The starting design is an antibody Fv with no reliably predicted position on its target, a nucleotidyltransferase domain-containing protein from a Chloroflexota bacterium. Every structure and binding outcome here is computed, and none is measured.

Target sequence: MNPRRTRQVRTRKNKRVAPREIRAVVKKITQHFDPERVILFGSYAYGKPNAFSDVDLLVVLKTHERPRAKQIEIVRALSPHPFGMDILVRTPEQLEQRIRLGDPFMQEIAQRGKVLYERPRR

Starting design: VH: EVQLQQSGAELVRPGALVKLSCKASGFTFTYSKMHWVKQRPEQGLEWIGRIKPQNGNTIYDPKFQGKASITADTSSNTAYLQLSSLTSEDTAVYYCARSDYFIIFGPMDYWGQGTSVTVSS VL: DIQMTQSPASLSVSVGETVTITCRASENIFSFLAWYQQKQGKSPQLLVYAASNLADGVPSRFSGSGSGTQYSLKINSLQSEDFGNYYCQHTYYKPPYTFGGGTKLEIK

Structure prediction before any mutation:
Amino acid sequence: MNPRRTRQVRTRKNKRVAPREIRAVVKKITQHFDPERVILFGSYAYGKPNAFSDVDLLVVLKTHERPRAKQIEIVRALSPHPFGMDILVRTPEQLEQRIRLGDPFMQEIAQRGKVLYERPRR
Amino acid sequence: EVQLQQSGAELVRPGALVKLSCKASGFTFTYSKMHWVKQRPEQGLEWIGRIKPQNGNTIYDPKFQGKASITADTSSNTAYLQLSSLTSEDTAVYYCARSDYFIIFGPMDYWGQGTSVTVSS
Amino acid sequence: DIQMTQSPASLSVSVGETVTITCRASENIFSFLAWYQQKQGKSPQLLVYAASNLADGVPSRFSGSGSGTQYSLKINSLQSEDFGNYYCQHTYYKPPYTFGGGTKLEIK
Repeated sequence: MNPRRTRQVRTRKNKRVAPREIRAVVKKITQHFDPERVILFGSYAYGKPNAFSDVDLLVVLKTHERPRAKQIEIVRALSPHPFGMDILVRTPEQLEQRIRLGDPFMQEIAQRGKVLYERPRR
Repeated sequence: EVQLQQSGAELVRPGALVKLSCKASGFTFTYSKMHWVKQRPEQGLEWIGRIKPQNGNTIYDPKFQGKASITADTSSNTAYLQLSSLTSEDTAVYYCARSDYFIIFGPMDYWGQGTSVTVSS
Repeated sequence: DIQMTQSPASLSVSVGETVTITCRASENIFSFLAWYQQKQGKSPQLLVYAASNLADGVPSRFSGSGSGTQYSLKINSLQSEDFGNYYCQHTYYKPPYTFGGGTKLEIK
């Protein structure tokens, strides 16, 4: 019997987020939202994370909704959050466009990000 | 309407401890990041740290490690800043501010009115 | 830590003039930069976010620009209510989310 989730705020011990914890979150995202890709960026991908660093994820998925609305939906589905995270959503077209236009932030993610999930090609 | 209502002014002695509060209304508290900012008299702004009320994840500027402790209570929609081992260098106005949880790397878009802390013998 | 160097520290100008305040980051912050205004005795207020987006209610005489490590806040046709202090802040993934040293804008 699973206890009901409470509104209590839980804090992590002073410790980096382990790769298996990140993979578990990515699995929840892929199971519920069917993204094309999930890309790790920021300190966990190419920096020096500490116990307080957020896990930064770019979720690439096709949607008729505004990306912000999808971000809210994903964050809610992951609640309660086991660690600090930031979720950014882009459609494949938006990501391609920003890279084509020379957006240095999206180029850094594309070049230095760690792809944690990619949908198999059909 | 978004409001951040901070607790009243504090006059405290050196070595004491003070806990400041910031009560949020007009938005979903767990959909925010709550920041604390210090401003000494006639000086600029110093970012102290931030908490995500959703899960308690907290980060600090290293300069405030051991000095500041940030907490949040989602049942009362209140963020707290505790300052310990007070000295005259802690005499300042302390602001709380929020940023949107869902806007990655977003700004502090709403600020409280500030709480004056005066440390004197 | 990402250091934010803001200039000038103070500026004495007349109403109607155009003012530019600059902010330099010690490393690329990818346009995750905000500008705040603080009038005497008041809380800071957001002016610009993501380097170039005006916050709601901010007059169009304010504009932000820049990328990489170099950013500017420009005030065209300065009004009497624009005097006060201005701060930049980076909000990029690498805390601490430091502020620039500030710019005091005074009436000449």

Binder residues are marked VH or VL and numbered sequentially along each chain. Each design edits the current lead, initially the starting design, and is compared with it.

## Design 1: VL 30

Is F to M at VL position 30, in CDR-L1, worth making, given that the phenylalanine's contacts are uncertain?

Probably, yes. A large gain in binding is predicted, making this the current lead. Methionine rests against target P104 and E108, where a flexible chain may fit better than a bulky ring.

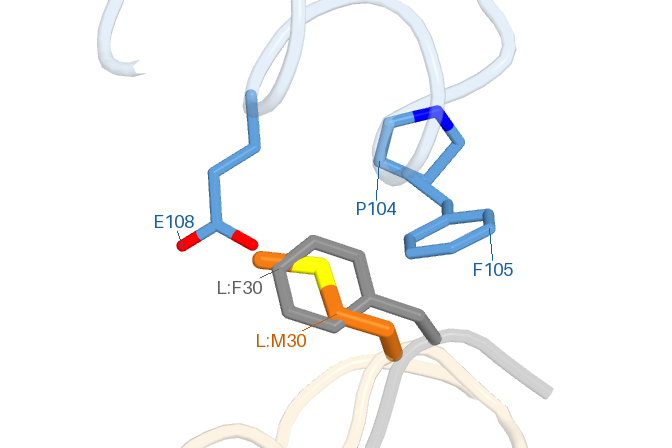
VL F30 (gray) changes to M (orange) beside target P104, F105 and E108 (blue). Here and below, any dashes link polar atoms that lie close in one sampled model; the description keeps to bonds found in a majority of the models.

## Design 2: VL 31 and 32

VL S31 has no lasting contact, while VL F32 leans on target F105. Should S to G at position 31 with F to L at position 32 worry us?

No, predicted binding improves, and both edits carry forward. Glycine grazes target P104, and leucine still meets target F105. VL Y92 gains packing against target E108, while VH Q54 loses a hydrogen bond to target S79. Smaller residues may let the loop settle, though neither edit is isolated.

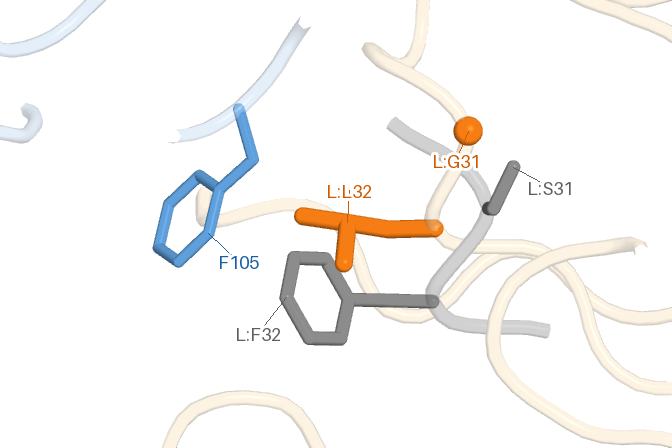
VL S31 to G and F32 to L appear with target F105.

## Design 3: VH 104

In CDR-H3, VH I104 nestles against target F41, D86 and L88. How does I to F at position 104 change binding?

It sharply erodes predicted binding, so isoleucine stays. The ring also reaches target D56, I87 and F105, but the pose shifts, suggesting it is too bulky for the original fit.

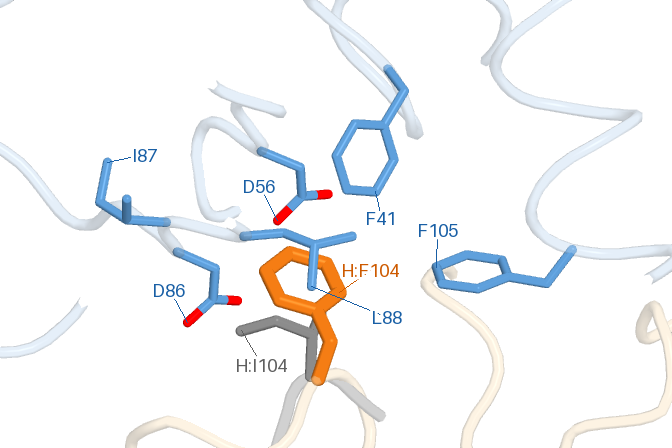
VH I104 to F appears with target F41, D56, D86, I87, L88 and F105.

## Design 4: VH 100 and VL 92

VH D100 forms a salt bridge with target R68. VL Y92, in CDR-L3, lies against target E108 and hydrogen-bonds to it. Do D to A at VH position 100 and Y to N at VL position 92 make a gain-of-binding variant?

No, a large loss is predicted, and both are dropped. No dependable pose remains, perhaps because two polar anchors are disturbed together.

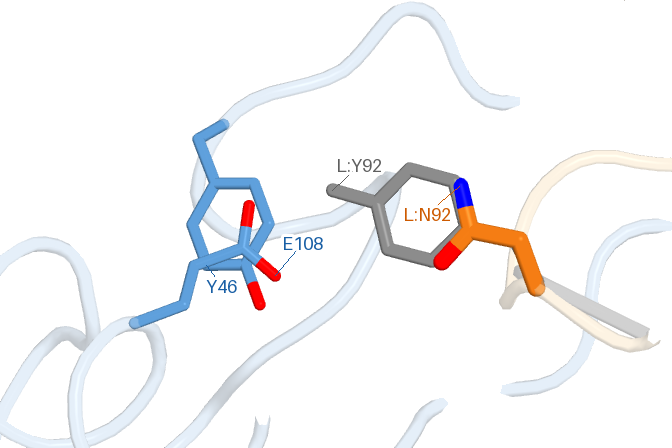
VL Y92 to N, overlaid on the earlier pose, appears with target Y46 and E108.

## Design 5: VH 104 and VL 92

VH I104 meets target F41, D86 and L88, and VL Y92 holds target E108. Is I to P at VH position 104 with Y to F at VL position 92 worthwhile?

Probably not; binding is predicted to fall steeply, and the current lead stands. The binder shifts, proline loses target F41, and phenylalanine only brushes target E108. A constrained backbone, the missing hydroxyl or both could be responsible.

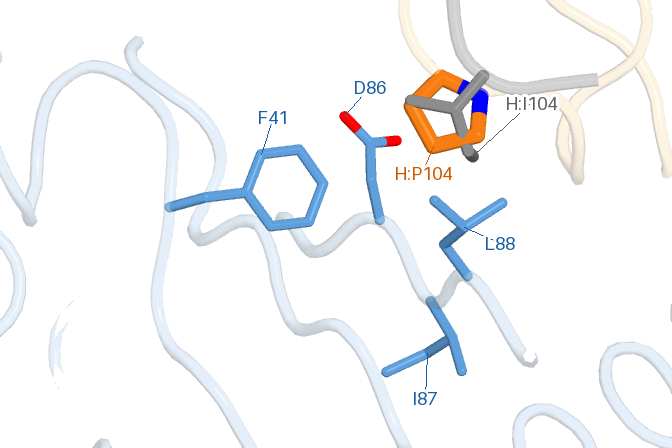
VH I104 to P appears with target F41, D86, I87 and L88.

## Design 6: VL 30

VL M30 now touches target P104, F105 and E108. Might M to V at position 30 wreck binding?

No, it is expected to enhance it, and this becomes the current lead. Valine keeps the same partners, so contacts alone do not explain the gain. Its shorter, branched chain may give up less freedom on binding.

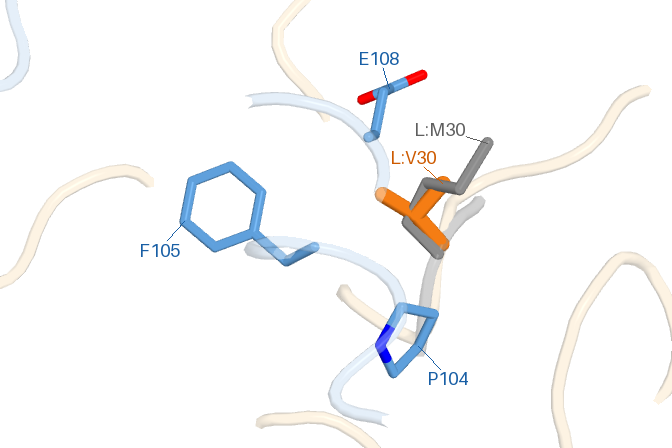
VL M30 to V appears with target P104, F105 and E108.

## Design 7: VH 100

VH D100 pairs with target R68. What does D to R at position 100 do to binding?

It greatly weakens modelled binding, so aspartate stays. Arginine finds no stable partner. Reversing the charge removes the salt bridge and probably adds repulsion.

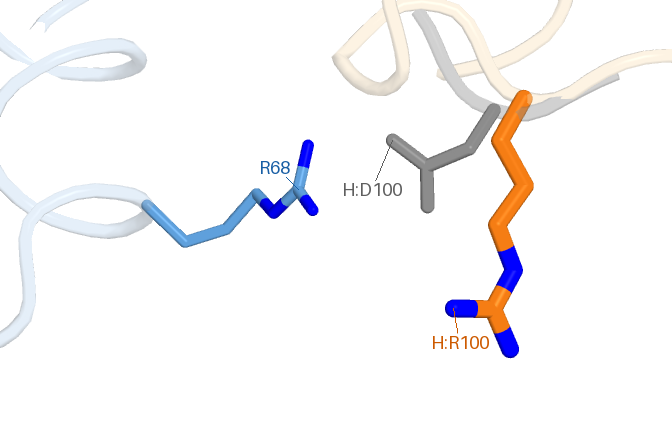
VH D100 to R appears with target R68.

## Design 8: VH 31 and VL 30

VH Y31, in CDR-H1, rests on target I72 and hydrogen-bonds to target R76. VL V30 covers target P104, F105 and E108. Does Y to Q at VH position 31 with V to R at VL position 30 count as a gain?

No, predicted binding drops heavily, and neither is kept. Glutamine only skims target R68, I72 and R76, and VH I104 loses contact with target I87. Arginine forms a salt bridge with target E108 but approaches positive R112. Lost packing and repulsion plausibly outweigh the bridge.

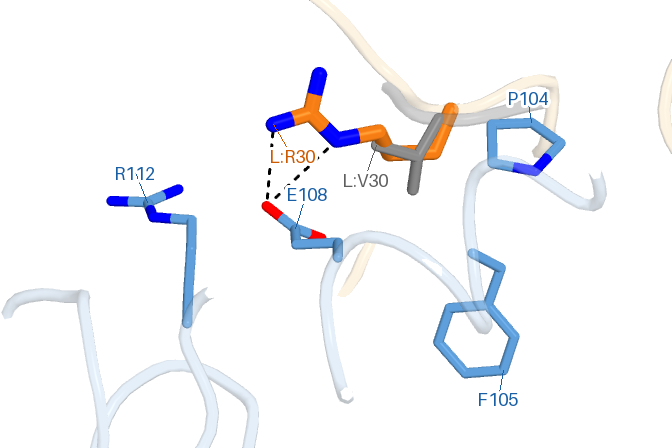
VL V30 to R appears with target P104, F105, E108 and R112.

## Design 9: VH 57 and 101

VH N57, in CDR-H2, grazes target D54, while VH Y101 leans on target V75. Is N to I at position 57 with Y to R at position 101 worth trying?

Probably, yes. Stronger binding is predicted, and both carry forward. In a shifted pose, isoleucine lies against target R10, while arginine lightly touches target V75 and D86. The new packing may help, but the edits' effects cannot be separated.

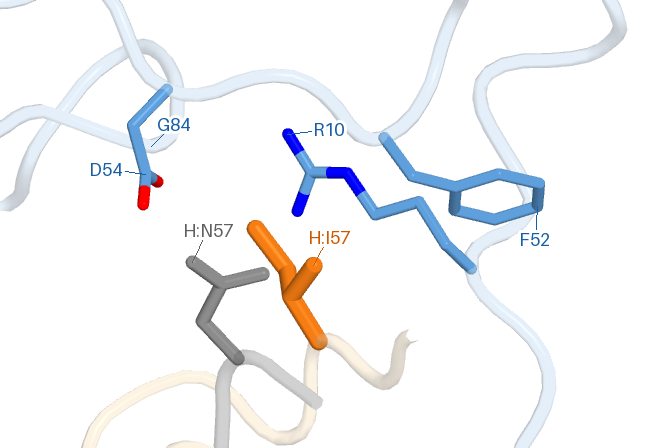
VH N57 to I appears with target R10, F52, D54 and G84.

## Design 10: VH 56

VH G56 makes no sustained contact. Is G to L at position 56 cause for concern?

No, predicted binding seems about unchanged, and the current lead stays. Leucine also finds no steady partner, suggesting this position lies outside the working interface.

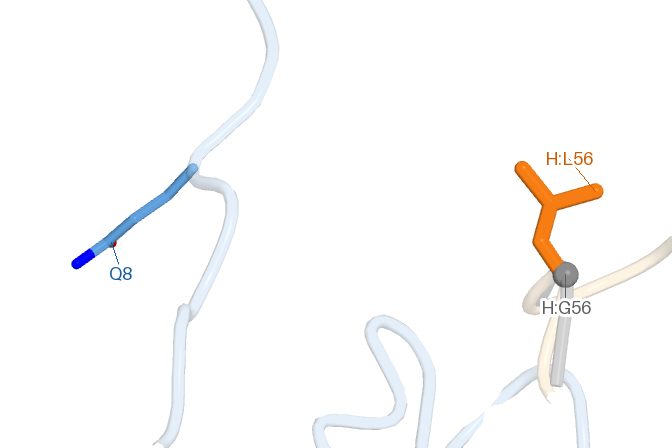
VH G56 to L appears with target Q8.

## Design 11: VH 102 and 105

VH F102 lies along target R68, Q71, I72 and V75, with a backbone hydrogen bond to Q71. VH F105 meets target F41 and F105. How do F to K at position 102 and F to R at position 105 affect binding?

They severely erode predicted binding and are discarded. The pose moves, lysine sits against like-charged target R68, and VH I104 loses target I87. Salt bridges link the arginine to target D56 and D86, and VH K33 to target D86, but apparently cannot replace the aromatic packing.

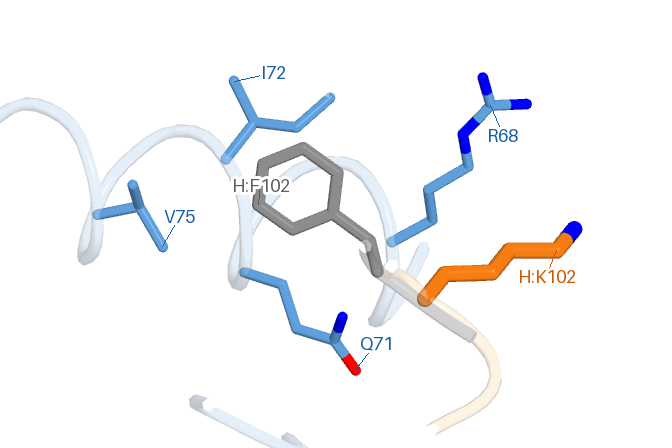
VH F102 to K appears with target R68, Q71, I72 and V75.

## Design 12: VL 92

VL Y92 offers target E108 both packing and a hydrogen bond. Is Y to R at position 92 a gain-of-binding edit?

No, it loses predicted binding, so tyrosine stays. Arginine bridges to target E108, but nearby target R112 probably repels it. VH F105 also loses target F41, and VL Y93 loses target G47.

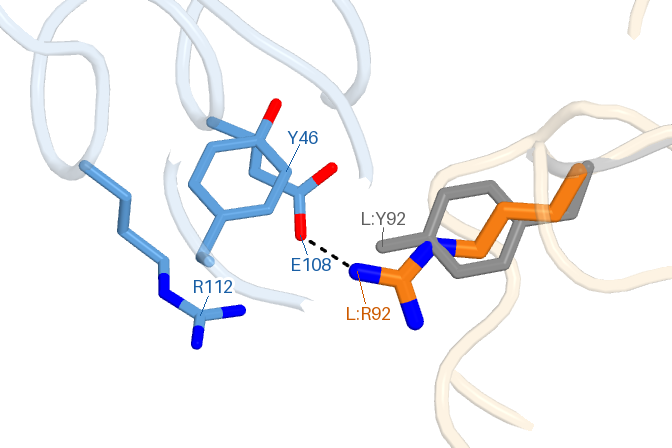
VL Y92 to R appears with target Y46, E108 and R112.

## Design 13: VH 31 and 56

VH Y31 engages target I72 and R76, while VH G56 has no regular partner. Is Y to F at position 31 with G to D at position 56 worth it?

Not for binding; little change is expected, and neither is kept. Phenylalanine retains target I72 without the hydrogen bond to R76, and aspartate stays unengaged. The ring may matter more than its hydroxyl.

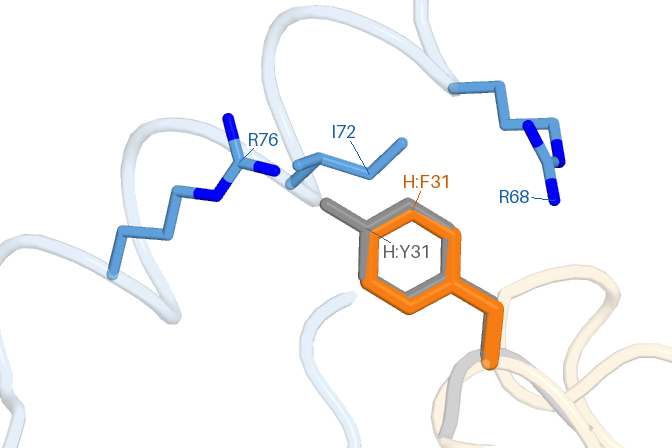
VH Y31 to F appears with target R68, I72 and R76.

## Design 14: VL 32 and 92

VL L32 touches target F105, and VL Y92 holds target E108. Could L to M at position 32 with Y to I at position 92 damage binding?

Yes, binding is predicted to worsen greatly, and both are dropped. The binder moves, methionine merely brushes target R98, and isoleucine makes no lasting contact. VH I104 and F105 both lose target F41, and VH I104 also loses target I87. The original VL contacts may help hold CDR-H3 in place.

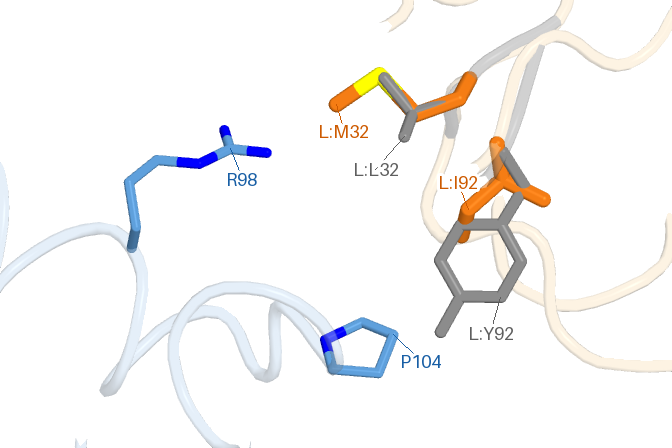
VL L32 to M and Y92 to I appear with target R98 and P104, with the earlier binder overlaid on the new pose.

## What this target wants

Design 9 is best overall, with a confidently modelled interface and far better predicted binding than the start. It carries VL V30, G31 and L32 with VH I57 and R101.

Final design: VH: EVQLQQSGAELVRPGALVKLSCKASGFTFTYSKMHWVKQRPEQGLEWIGRIKPQNGITIYDPKFQGKASITADTSSNTAYLQLSSLTSEDTAVYYCARSDRFIIFGPMDYWGQGTSVTVSS VL: DIQMTQSPASLSVSVGETVTITCRASENIVGLLAWYQQKQGKSPQLLVYAASNLADGVPSRFSGSGSGTQYSLKINSLQSEDFGNYYCQHTYYKPPYTFGGGTKLEIK

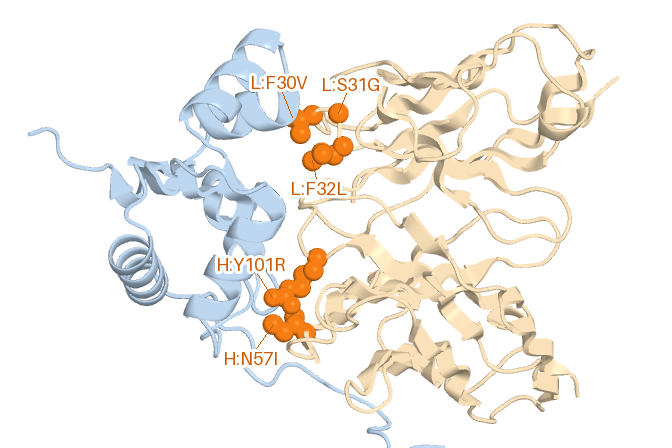
The final complex shows the target in pale blue, the binder in pale orange and side chains that differ from the start as orange spheres.

The predictions favor a hydrophobic CDR-H3 core: aromatic VH F102 along the target helix from R68 to V75, aromatic VH F105 against target F41 and F105, and branched VH I104 against target F41 and D86 to L88. Around it, they favor compact, nonpolar VL V30 and L32 near target F105, and a ring at VH 31 on target I72. VH I57 adds packing on target R10, as does VL Y93 on target G42, S43, Y46 and G47.

The favored polar anchors are acidic VH D100 for target R68 and VL Y92 for target E108. Basic VH K52, never varied, pairs with target D54 and D86, while VH 56 appears tolerant of change. The predictions argue against a bulky ring at VH 104, trading the core aromatics for charged residues, and placing positive charge near target R68 or R112, even when a new salt bridge forms.